Minibinder design against a Cenarchaeum DUF5615 domain-containing protein

The site on this target, a DUF5615 domain-containing protein from an unclassified Cenarchaeum, posed a problem of mixed chemistry. A helix bearing aromatic and aliphatic side chains lay alongside a loop rich in carboxylates and hydroxyls, while nearby strands offered both nonpolar groups and polar backbone. An 88-residue helical minibinder had to cover the greasy surface without leaving buried polar atoms short of partners.

Target sequence: MTDKVVIDNQSQGWANDNMKLIQNSYKQINHVKDLPDMTADSSDWLVAAYCIQNNCDMLTSDKGAYTAWLDHEIKGVRISVFGKGEQTIYKIQLVLY

Starting binder sequence: QAANQGLFSKKEEKEFEKEAKEYKKIKLSKKQLRSIISFLQEMAKHLKKELARAKKLGRSKSRIRHIQSLIRVVIAKIAQLKKRLAAA

Structure prediction before any mutation:
Amino acid sequence: MTDKVVIDNQSQGWANDNMKLIQNSYKQINHVKDLPDMTADSSDWLVAAYCIQNNCDMLTSDKGAYTAWLDHEIKGVRISVFGKGEQTIYKIQLVLY
Amino acid sequence: QAANQGLFSKKEEKEFEKEAKEYKKIKLSKKQLRSIISFLQEMAKHLKKELARAKKLGRSKSRIRHIQSLIRVVIAKIAQLKKRLAAA
Repeated sequence: MTDKVVIDNQSQGWANDNMKLIQNSYKQINHVKDLPDMTADSSDWLVAAYCIQNNCDMLTSDKGAYTAWLDHEIKGVRISVFGKGEQTIYKIQLVLY
Repeated sequence: QAANQGLFSKKEEKEFEKEAKEYKKIKLSKKQLRSIISFLQEMAKHLKKELARAKKLGRSKSRIRHIQSLIRVVIAKIAQLKKRLAAA
């Protein structure tokens, strides 16, 4: 279990509105733009590599990033889906034993 | 109250909090290890493109060094998993 999470640019509003829920699960919470040498437009691949390096989960509302990861059918990546419709949030857990 | 507006029910909040506990017990088969290695190889390929683009765009030296560090981490993880696959 990791106590760290990275929240992508598109999920910042949701994260701010739900910060207490996030804080119940994670002790270290970062938006992508606040990571070292990152901007809000850093690629999904760059952010994912950061999460591998730092043992972080990811929260995103970006279906495109989610779809790219699912296309590889990676069993060492756990994806959980929360919410409905336009408020859907994906929690991506990089389980790299 | 405002934390739940239009997004999560109490049941969904519990599920959100529960999921972290389950993934730490995943035991990876050889097929899963091969799949993860393939994913990481693709990630390294994309990161190398990001590095080339960052250099072309004149991004800061700190950002370039950070991307290089991330590539090294991904390559090291690939090597680690390949050794585990061979031993499995």

All structures here were modelled, and every effect on binding is a prediction drawn from them, not a measurement.

In the starting model, the binder's second and third helices lay against the target helix carrying Trp45, Leu46 and Ala49. The binder's opening loop and first helix reached another patch, around target Trp14, Leu21 and Phe82. A script chose the mutations, all in the binder, and each step was built on and compared with the running best.

1. Phe16Trp/Ser62Lys/Ile67Thr ranked lower than the starting design. In the first helix, Phe16 had nestled among target Trp14, Leu21, Tyr26, Leu59, Phe82 and Lys91, whereas tryptophan kept only Tyr26. In the third helix, Lys62 rested against target Asp37 without serine's hydrogen bond, and position 67 still only grazed target Leu46. The indole may have been too large for the phenyl ring's place, though its effect was not isolated.

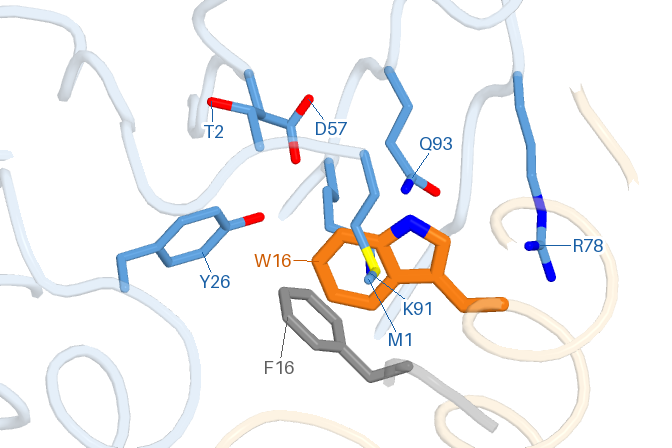
Phe16Trp near target Tyr26, Arg78 and Lys91, with the old binder laid onto the new pose, the old side chain in gray, the new one in orange and target residues in blue. In every panel, a dashed line is a polar contact in that particular model; only those that persist from model to model count as bonds in the text.

2. Lys24Val left the ranking essentially unchanged and was not kept. This first-helix lysine had only brushed target Met1, and valine found no lasting partner, as might be expected of a peripheral position.

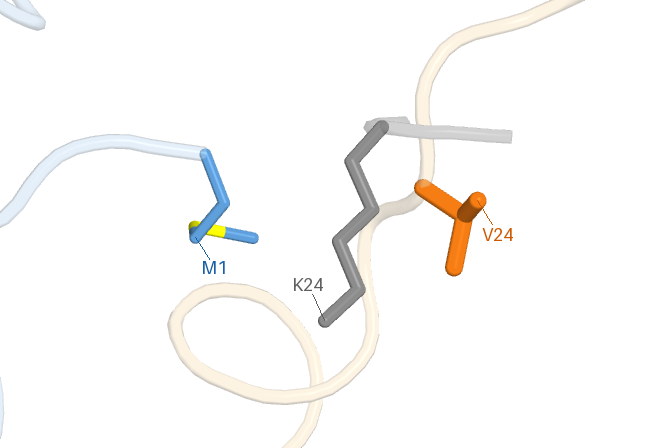
Lys24Val, shown with target Met1.

3. Phe39Tyr/Leu47Phe/Arg84Pro underperformed severely in silico, and the binder could no longer be placed reliably. In the second helix, Phe39 had lain against target Trp45, Trp69 and Ile74, and Leu47 against target Trp45, Leu46 and Ala49. Arg84 had hardly reached target Tyr97. An added hydroxyl or a bulkier ring could have disturbed the nonpolar packing, and proline could have distorted the end of the third helix.

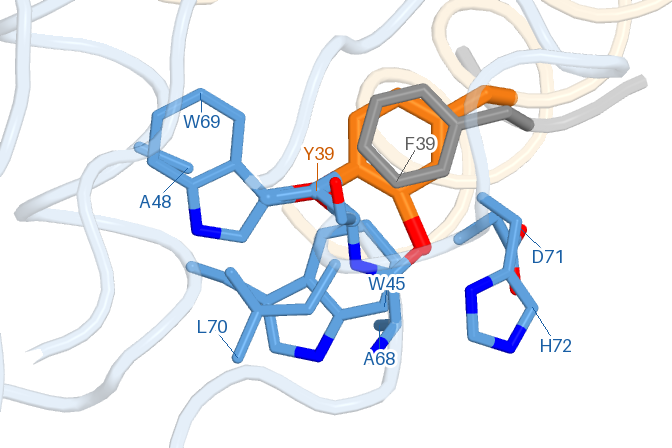
Phe39Tyr among target Trp45, Ala48, Trp69 and His72.

4. Leu40Ser/Ser62Gly was expected to reduce affinity. Leu40, in the second helix, had lightly touched target Ile52 and Leu96, while the serine hydrogen-bonded to target Tyr97. Gly62 gave up the hydrogen bond to target Asp37, and binder Arg63 lost its bond to that residue's backbone. These losses, or the lower helix propensity of both replacements, may have outweighed the new contacts.

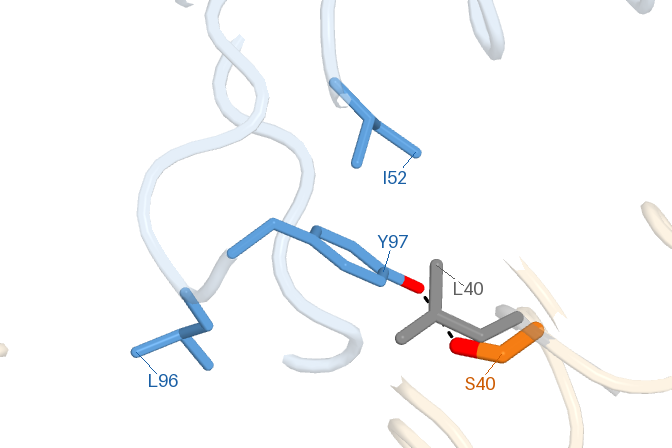
Leu40Ser beside target Ile52, Leu96 and Tyr97.

5. With Leu47Gln/Leu70Phe, the design ranked far lower and had no trustworthy pose. Both leucines had covered target Leu46 and Ala49, one from the second helix and one from the third. A polar amide and a larger rigid ring plausibly spoiled this shared hydrophobic patch, although either alone might have been responsible.

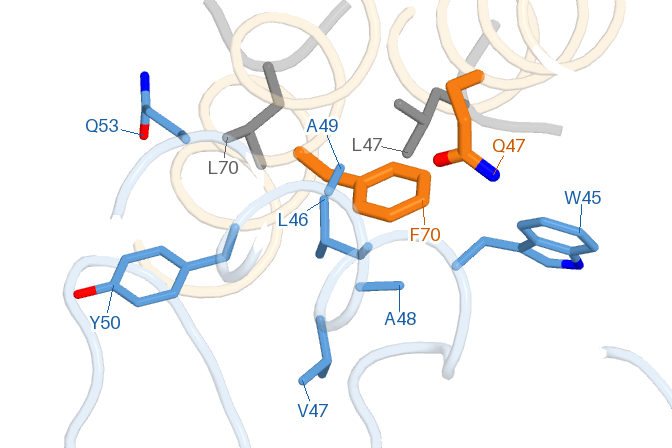
Leu47Gln/Leu70Phe laid onto the earlier design's pose, near target Trp45, Leu46, Ala49 and Gln53.

6. Glu50His was expected to be a much weaker binder. Glu50, in the second helix, had hydrogen-bonded to target Ser43, and this one replacement left the whole binding mode uncertain. An imidazole probably could not reproduce the reach and hydrogen-bond accepting geometry of the carboxylate.

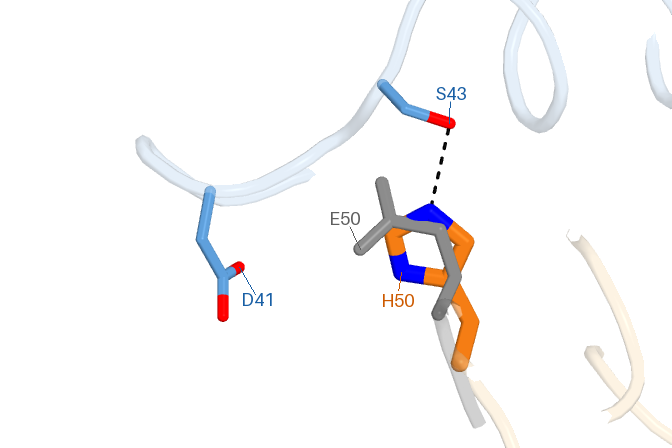
Glu50His with target Asp41 and Ser43.

7. Phe8Tyr/Leu28Met performed about as well as the running best in silico and was set aside. In the opening loop, Phe8 had contacted target Trp14, Leu21, Phe82 and Gly83. The pose shifted, and tyrosine sat against target Ser25, Tyr26, Phe82 and Lys91, with a hydrogen bond to Tyr26. Met28, in the loop after the first helix, made fuller contact with target Tyr97 than leucine had. Gains and losses appeared to cancel.

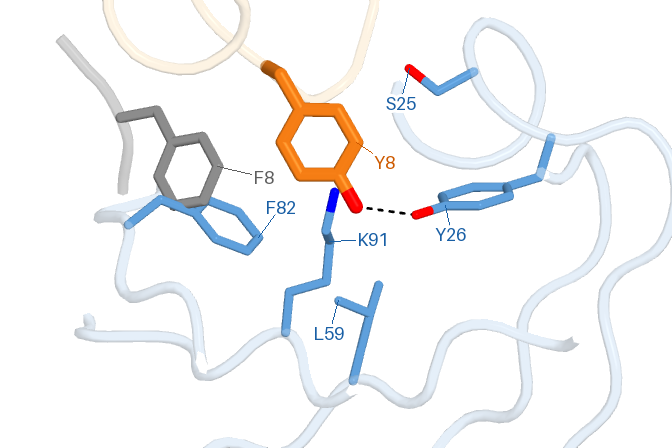
Phe8Tyr near target Ser25, Tyr26, Phe82 and Lys91, with the old binder superimposed on the new pose.

8. Leu47Arg ranked far below the running best, with no dependable placement on the target. A long, charged side chain had replaced the leucine covering target Trp45, Leu46 and Ala49. This isolated mutation suggested that the patch needed a nonpolar partner, consistent with the glutamine variant in step 5.

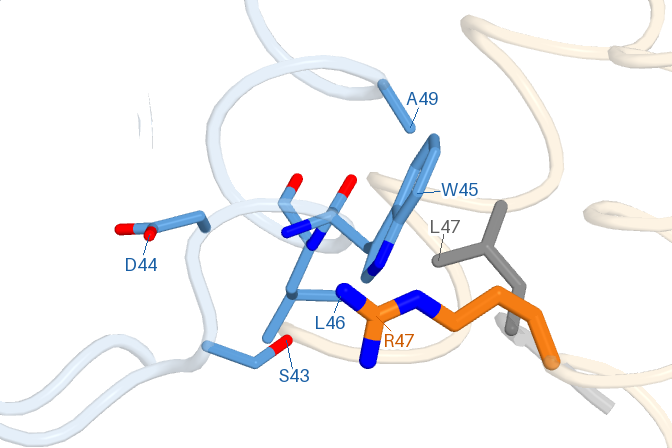
Leu47Arg laid onto the earlier design's pose, beside target Trp45, Leu46 and Ala49.

9. His66Phe outperformed the starting design in silico and became the running best. In the third helix, histidine had touched target Pro36 and Tyr50 and hydrogen-bonded to the Pro36 backbone. Phenylalanine instead lay against target Asp37, Met38, Leu46 and Tyr50, so broader nonpolar packing apparently more than repaid the lost bond. The pose also moved: binder Phe8 left target Trp14 and Leu21, while binder Phe16 met target Arg78.

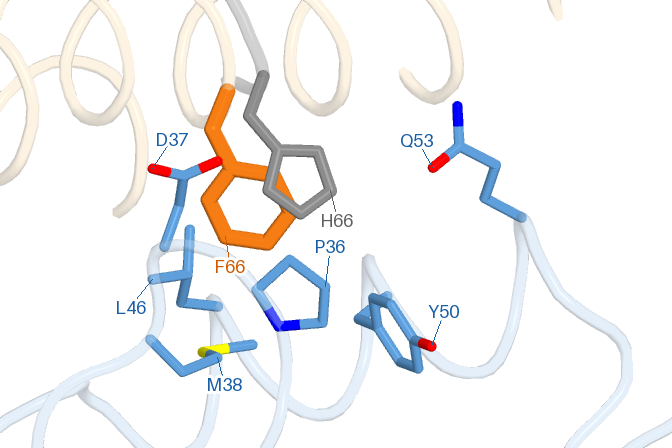
His66Phe among target Pro36, Asp37, Met38, Leu46 and Tyr50.

10. Gln5Asn/Gln32Ile/Ile36Arg was expected to enhance affinity, and all three mutations were carried forward. Ile36, in the second helix, had only skimmed target Ile74 and Leu96. In a shifted pose, arginine stretched along target Lys75, Gly76 and Leu96 and hydrogen-bonded to the backbone of target Val95. Ile32 lost glutamine's packing against target Lys75, and Asn5 had no steady partner. Arginine, with its long stem and hydrogen-bond donors, offered the likeliest explanation, but it was not tested alone.

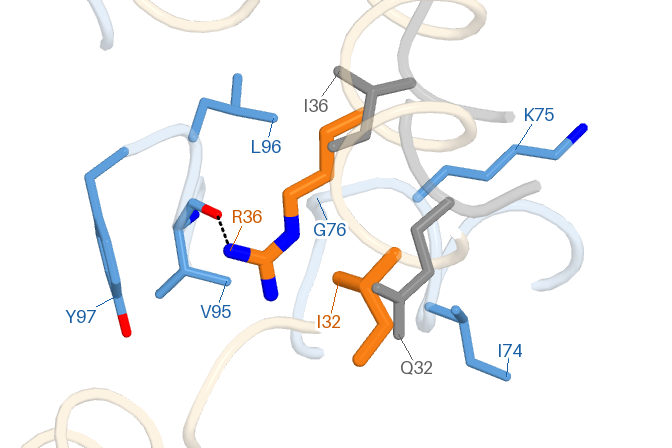
Gln32Ile/Ile36Arg near target Ile74, Lys75, Gly76, Val95 and Leu96.

11. Ala20Asn/Arg59Met/Leu70Gly fell far down the ranking. Leu70 had covered target Leu46, Ala49, Tyr50 and Gln53, but glycine scarcely reached Ala49. Met59, in the loop before the third helix, lost arginine's salt bridge to target Asp41, and Asn20 in the first helix added only glancing contacts. A packing gap and a missing charge pair were both plausible causes.

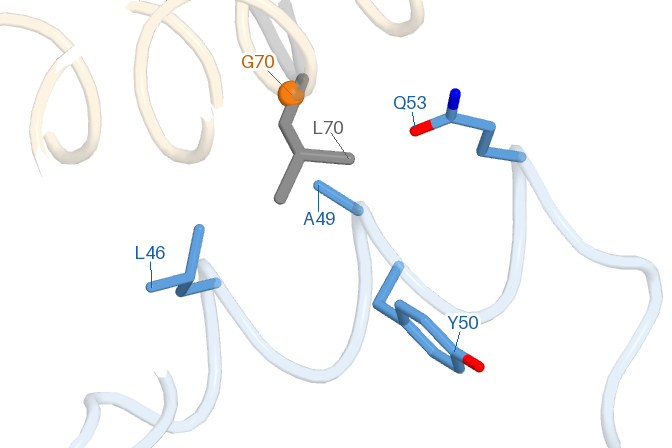
Leu70Gly opposite target Leu46, Ala49, Tyr50 and Gln53.

12. Glu12His/Arg63Gln/Arg84Lys ranked level with the running best and was not retained. Arg63, in the third helix, had hydrogen-bonded to target Thr39, Ser42 and the Asp37 backbone, whereas glutamine merely leaned on Asp37. Lys84 loosened the contact with target Tyr97, while His12 in the first helix settled against target Phe82. Either the Arg63 bonds were worth less than they appeared, or gains elsewhere offset their loss.

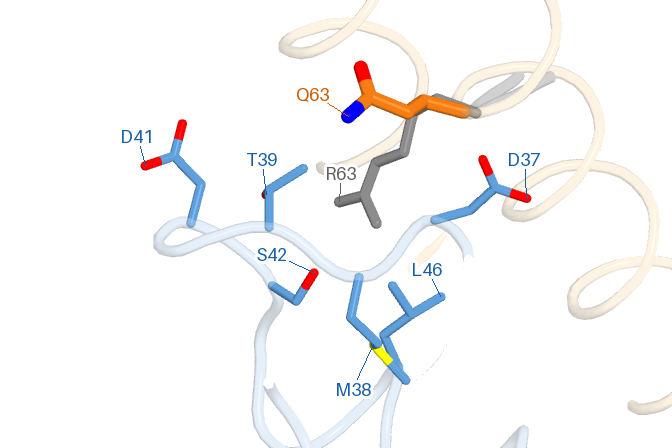
Arg63Gln with target Asp37, Thr39, Asp41 and Ser42.

13. Glu42Asp was expected to leave affinity about the same, so the glutamate stayed. The shorter side chain largely withdrew from target Trp45, suggesting that this second-helix contact contributed little.

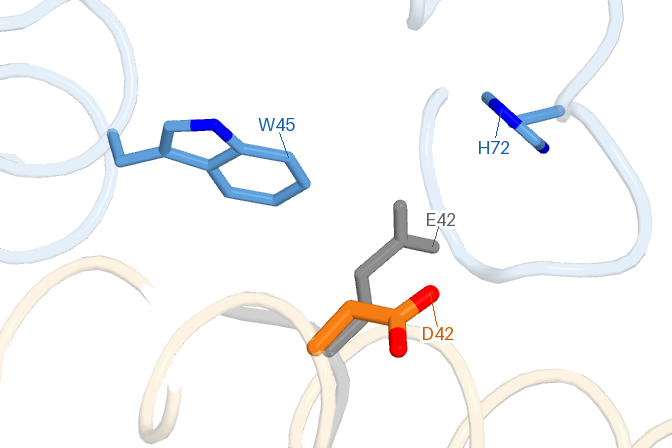
Glu42Asp near target Trp45 and His72.

14. Glu50Tyr underperformed in silico. Glutamate had by now been hydrogen-bonding to both the side chain and the backbone of target Ser43, and touching target Leu46. Tyrosine kept the side-chain bond but lost the backbone bond and the Leu46 contact, and binder Leu47 came off target Trp45. A single hydroxyl seemed an incomplete substitute for a carboxylate.

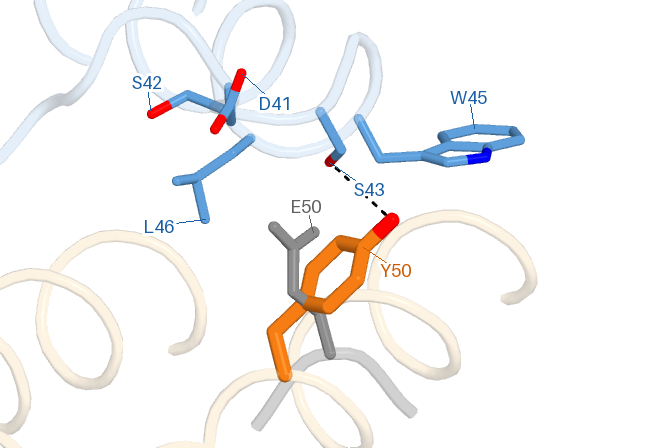
Glu50Tyr beside target Ser43, Trp45 and Leu46.

15. Ala3Leu/Phe8Tyr ranked higher and became the running best. Position 3, in the opening loop, made no persistent contact before or after. The pose shifted, position 8 moved from target Phe82 to target Arg78 and Ile79, and binder Glu19 gained contact with target Tyr97. The same tyrosine had been part of a neutral pair in step 7, so the gain may have depended on the changed background or on an indirect effect of Leu3.

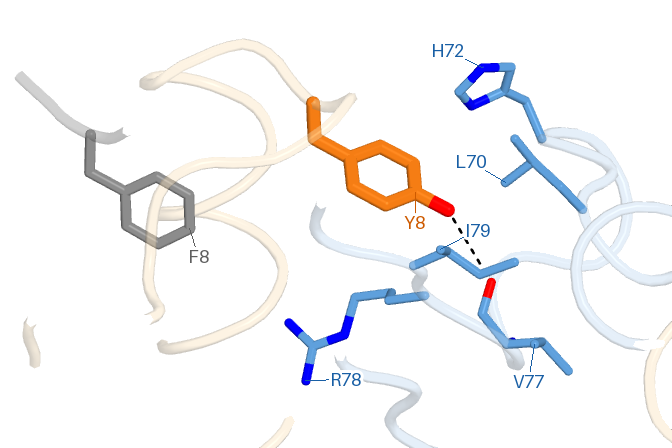
Phe8Tyr near target Val77, Arg78 and Ile79, with the old binder laid onto the new pose.

16. Asn4Asp was expected to be a weaker binder. The asparagine, in the opening loop, had only grazed target Phe82, and aspartate had no steady partner. Farther away, binder Glu19 and Leu81 both lost contact with target Tyr97. The local contacts did not explain the result.

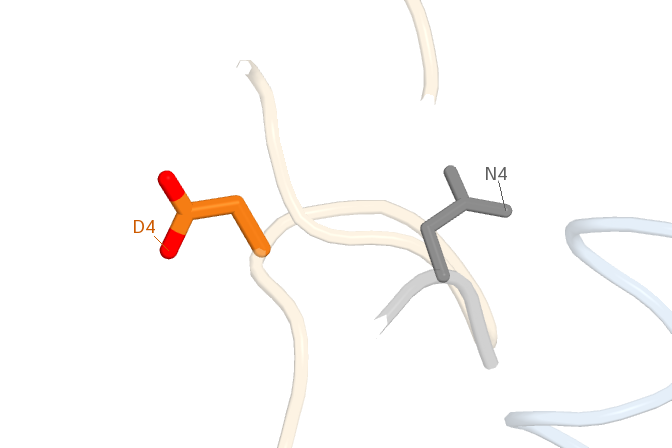
Asn4Asp, with the old binder laid onto the new pose and no target residue close enough to draw.

17. Lys31Thr/Glu50Arg/Leu81Tyr underperformed by a wide margin in silico, yielding no credible pose. Lys31, in the second helix, had not engaged the target, and Leu81, in the third, had rested on target Tyr97. Arginine at position 50 replaced the acceptor facing target Ser43 with a positively charged donor. Steps 6 and 14 made that mutation the leading suspect, without clearing the others.

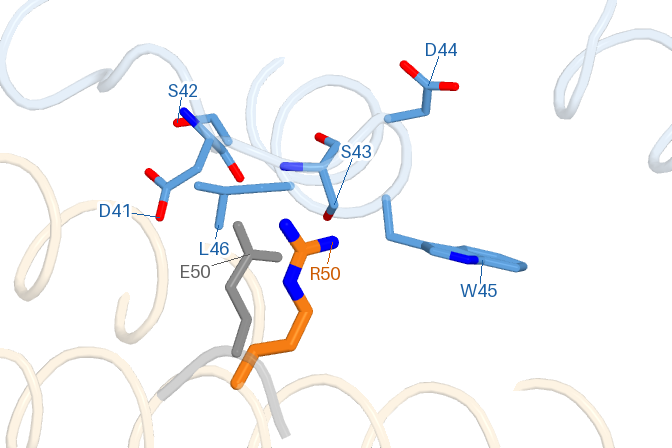
Glu50Arg laid onto the earlier design's pose, near target Asp41, Ser43, Asp44 and Leu46.

18. Ala20Tyr/Tyr23Met/Met43Tyr was expected to reduce affinity sharply, and its pose could not be established. Met43, in the second helix, had fitted against target Trp45, Ala49 and Ile52, where a rigid phenol may have been too bulky. The first-helix mutations could also have contributed, since Tyr23 had packed against target Tyr97 and Ala20 had just reached it.

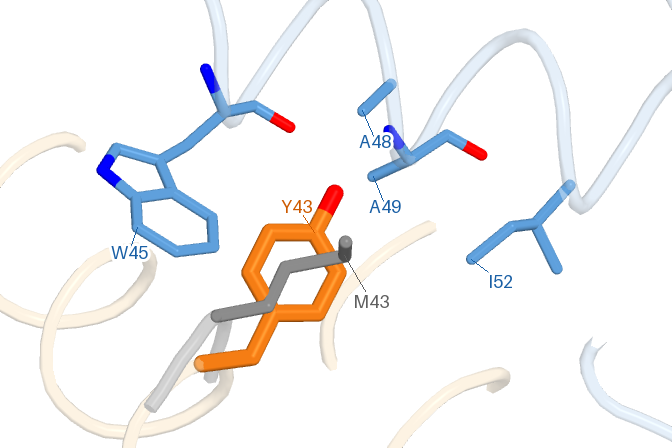
Met43Tyr laid onto the earlier design's pose, among target Trp45, Ala48, Ala49 and Ile52.

19. Phe16Ala/Val74Thr ranked much lower. Alanine removed the ring that had lain against target Arg78, and threonine in the third helix lost valine's faint contact with target Ala49. As the pose shifted, binder Glu19 and Tyr23 parted from target Tyr97. Phe16 may have helped position the first helix, though a cost from the more polar threonine could not be excluded.

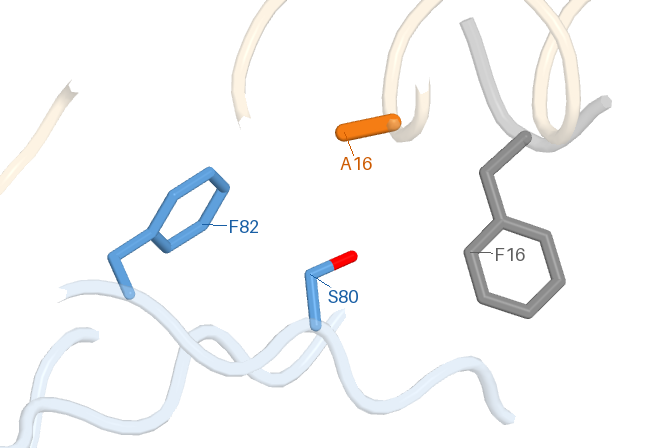
Phe16Ala near target Ser80 and Phe82, with the old binder superimposed on the new pose.

The best design overall came from step 15 and carried Ala3Leu/Gln5Asn/Phe8Tyr/Gln32Ile/Ile36Arg/His66Phe. It ranked far higher than the start, and its interface was predicted with confidence.

Final binder sequence: QALNNGLYSKKEEKEFEKEAKEYKKIKLSKKILRSRISFLQEMAKHLKKELARAKKLGRSKSRIRFIQSLIRVVIAKIAQLKKRLAAA

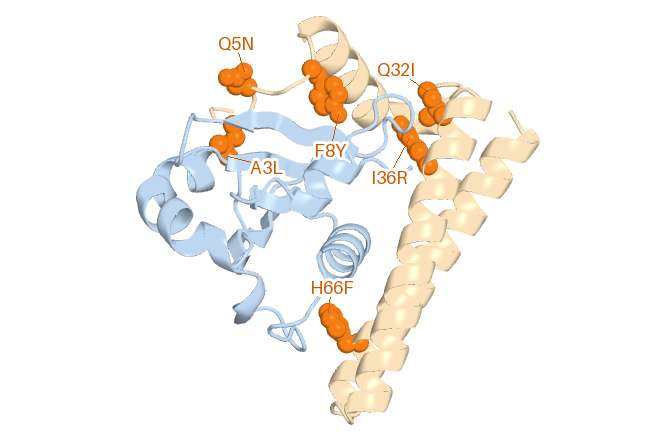
The whole final complex, with the target in pale blue, the binder in pale orange and side chains that differ from the start as orange spheres.

Above all, the predictions favored a fitted nonpolar surface over target Trp45, Leu46, Ala49 and Tyr50, supplied by binder Phe39, Met43, Leu47, Phe66 and Leu70. Single mutations supported phenylalanine over histidine at position 66 and leucine over arginine at position 47. Support for the other three came from their contacts and from combined mutations.

Around that core, the models favored polar groups matched to the target's loops and backbone. The clearest was binder Glu50, whose carboxylate engaged target Ser43. With less direct support, binder Arg59 paired with target Asp41, and binder Arg36 bonded to the backbone of target Lys75, Val95 and Tyr97 in the final model. On the target's strands, binder Tyr8 and Phe16 set aromatic rings against target Arg78, and binder Asn5 made a backbone-to-backbone hydrogen bond with target Val81.

The changes tried at binder positions 12, 24, 28, 42 and 63 were tolerated without a predicted gain. The predictions argued against replacing Glu50, adding charge, polarity or excess bulk to the nonpolar core, or placing aspartate at position 4. They also disfavored the variants that cut Leu70 or Phe16 down to a small residue.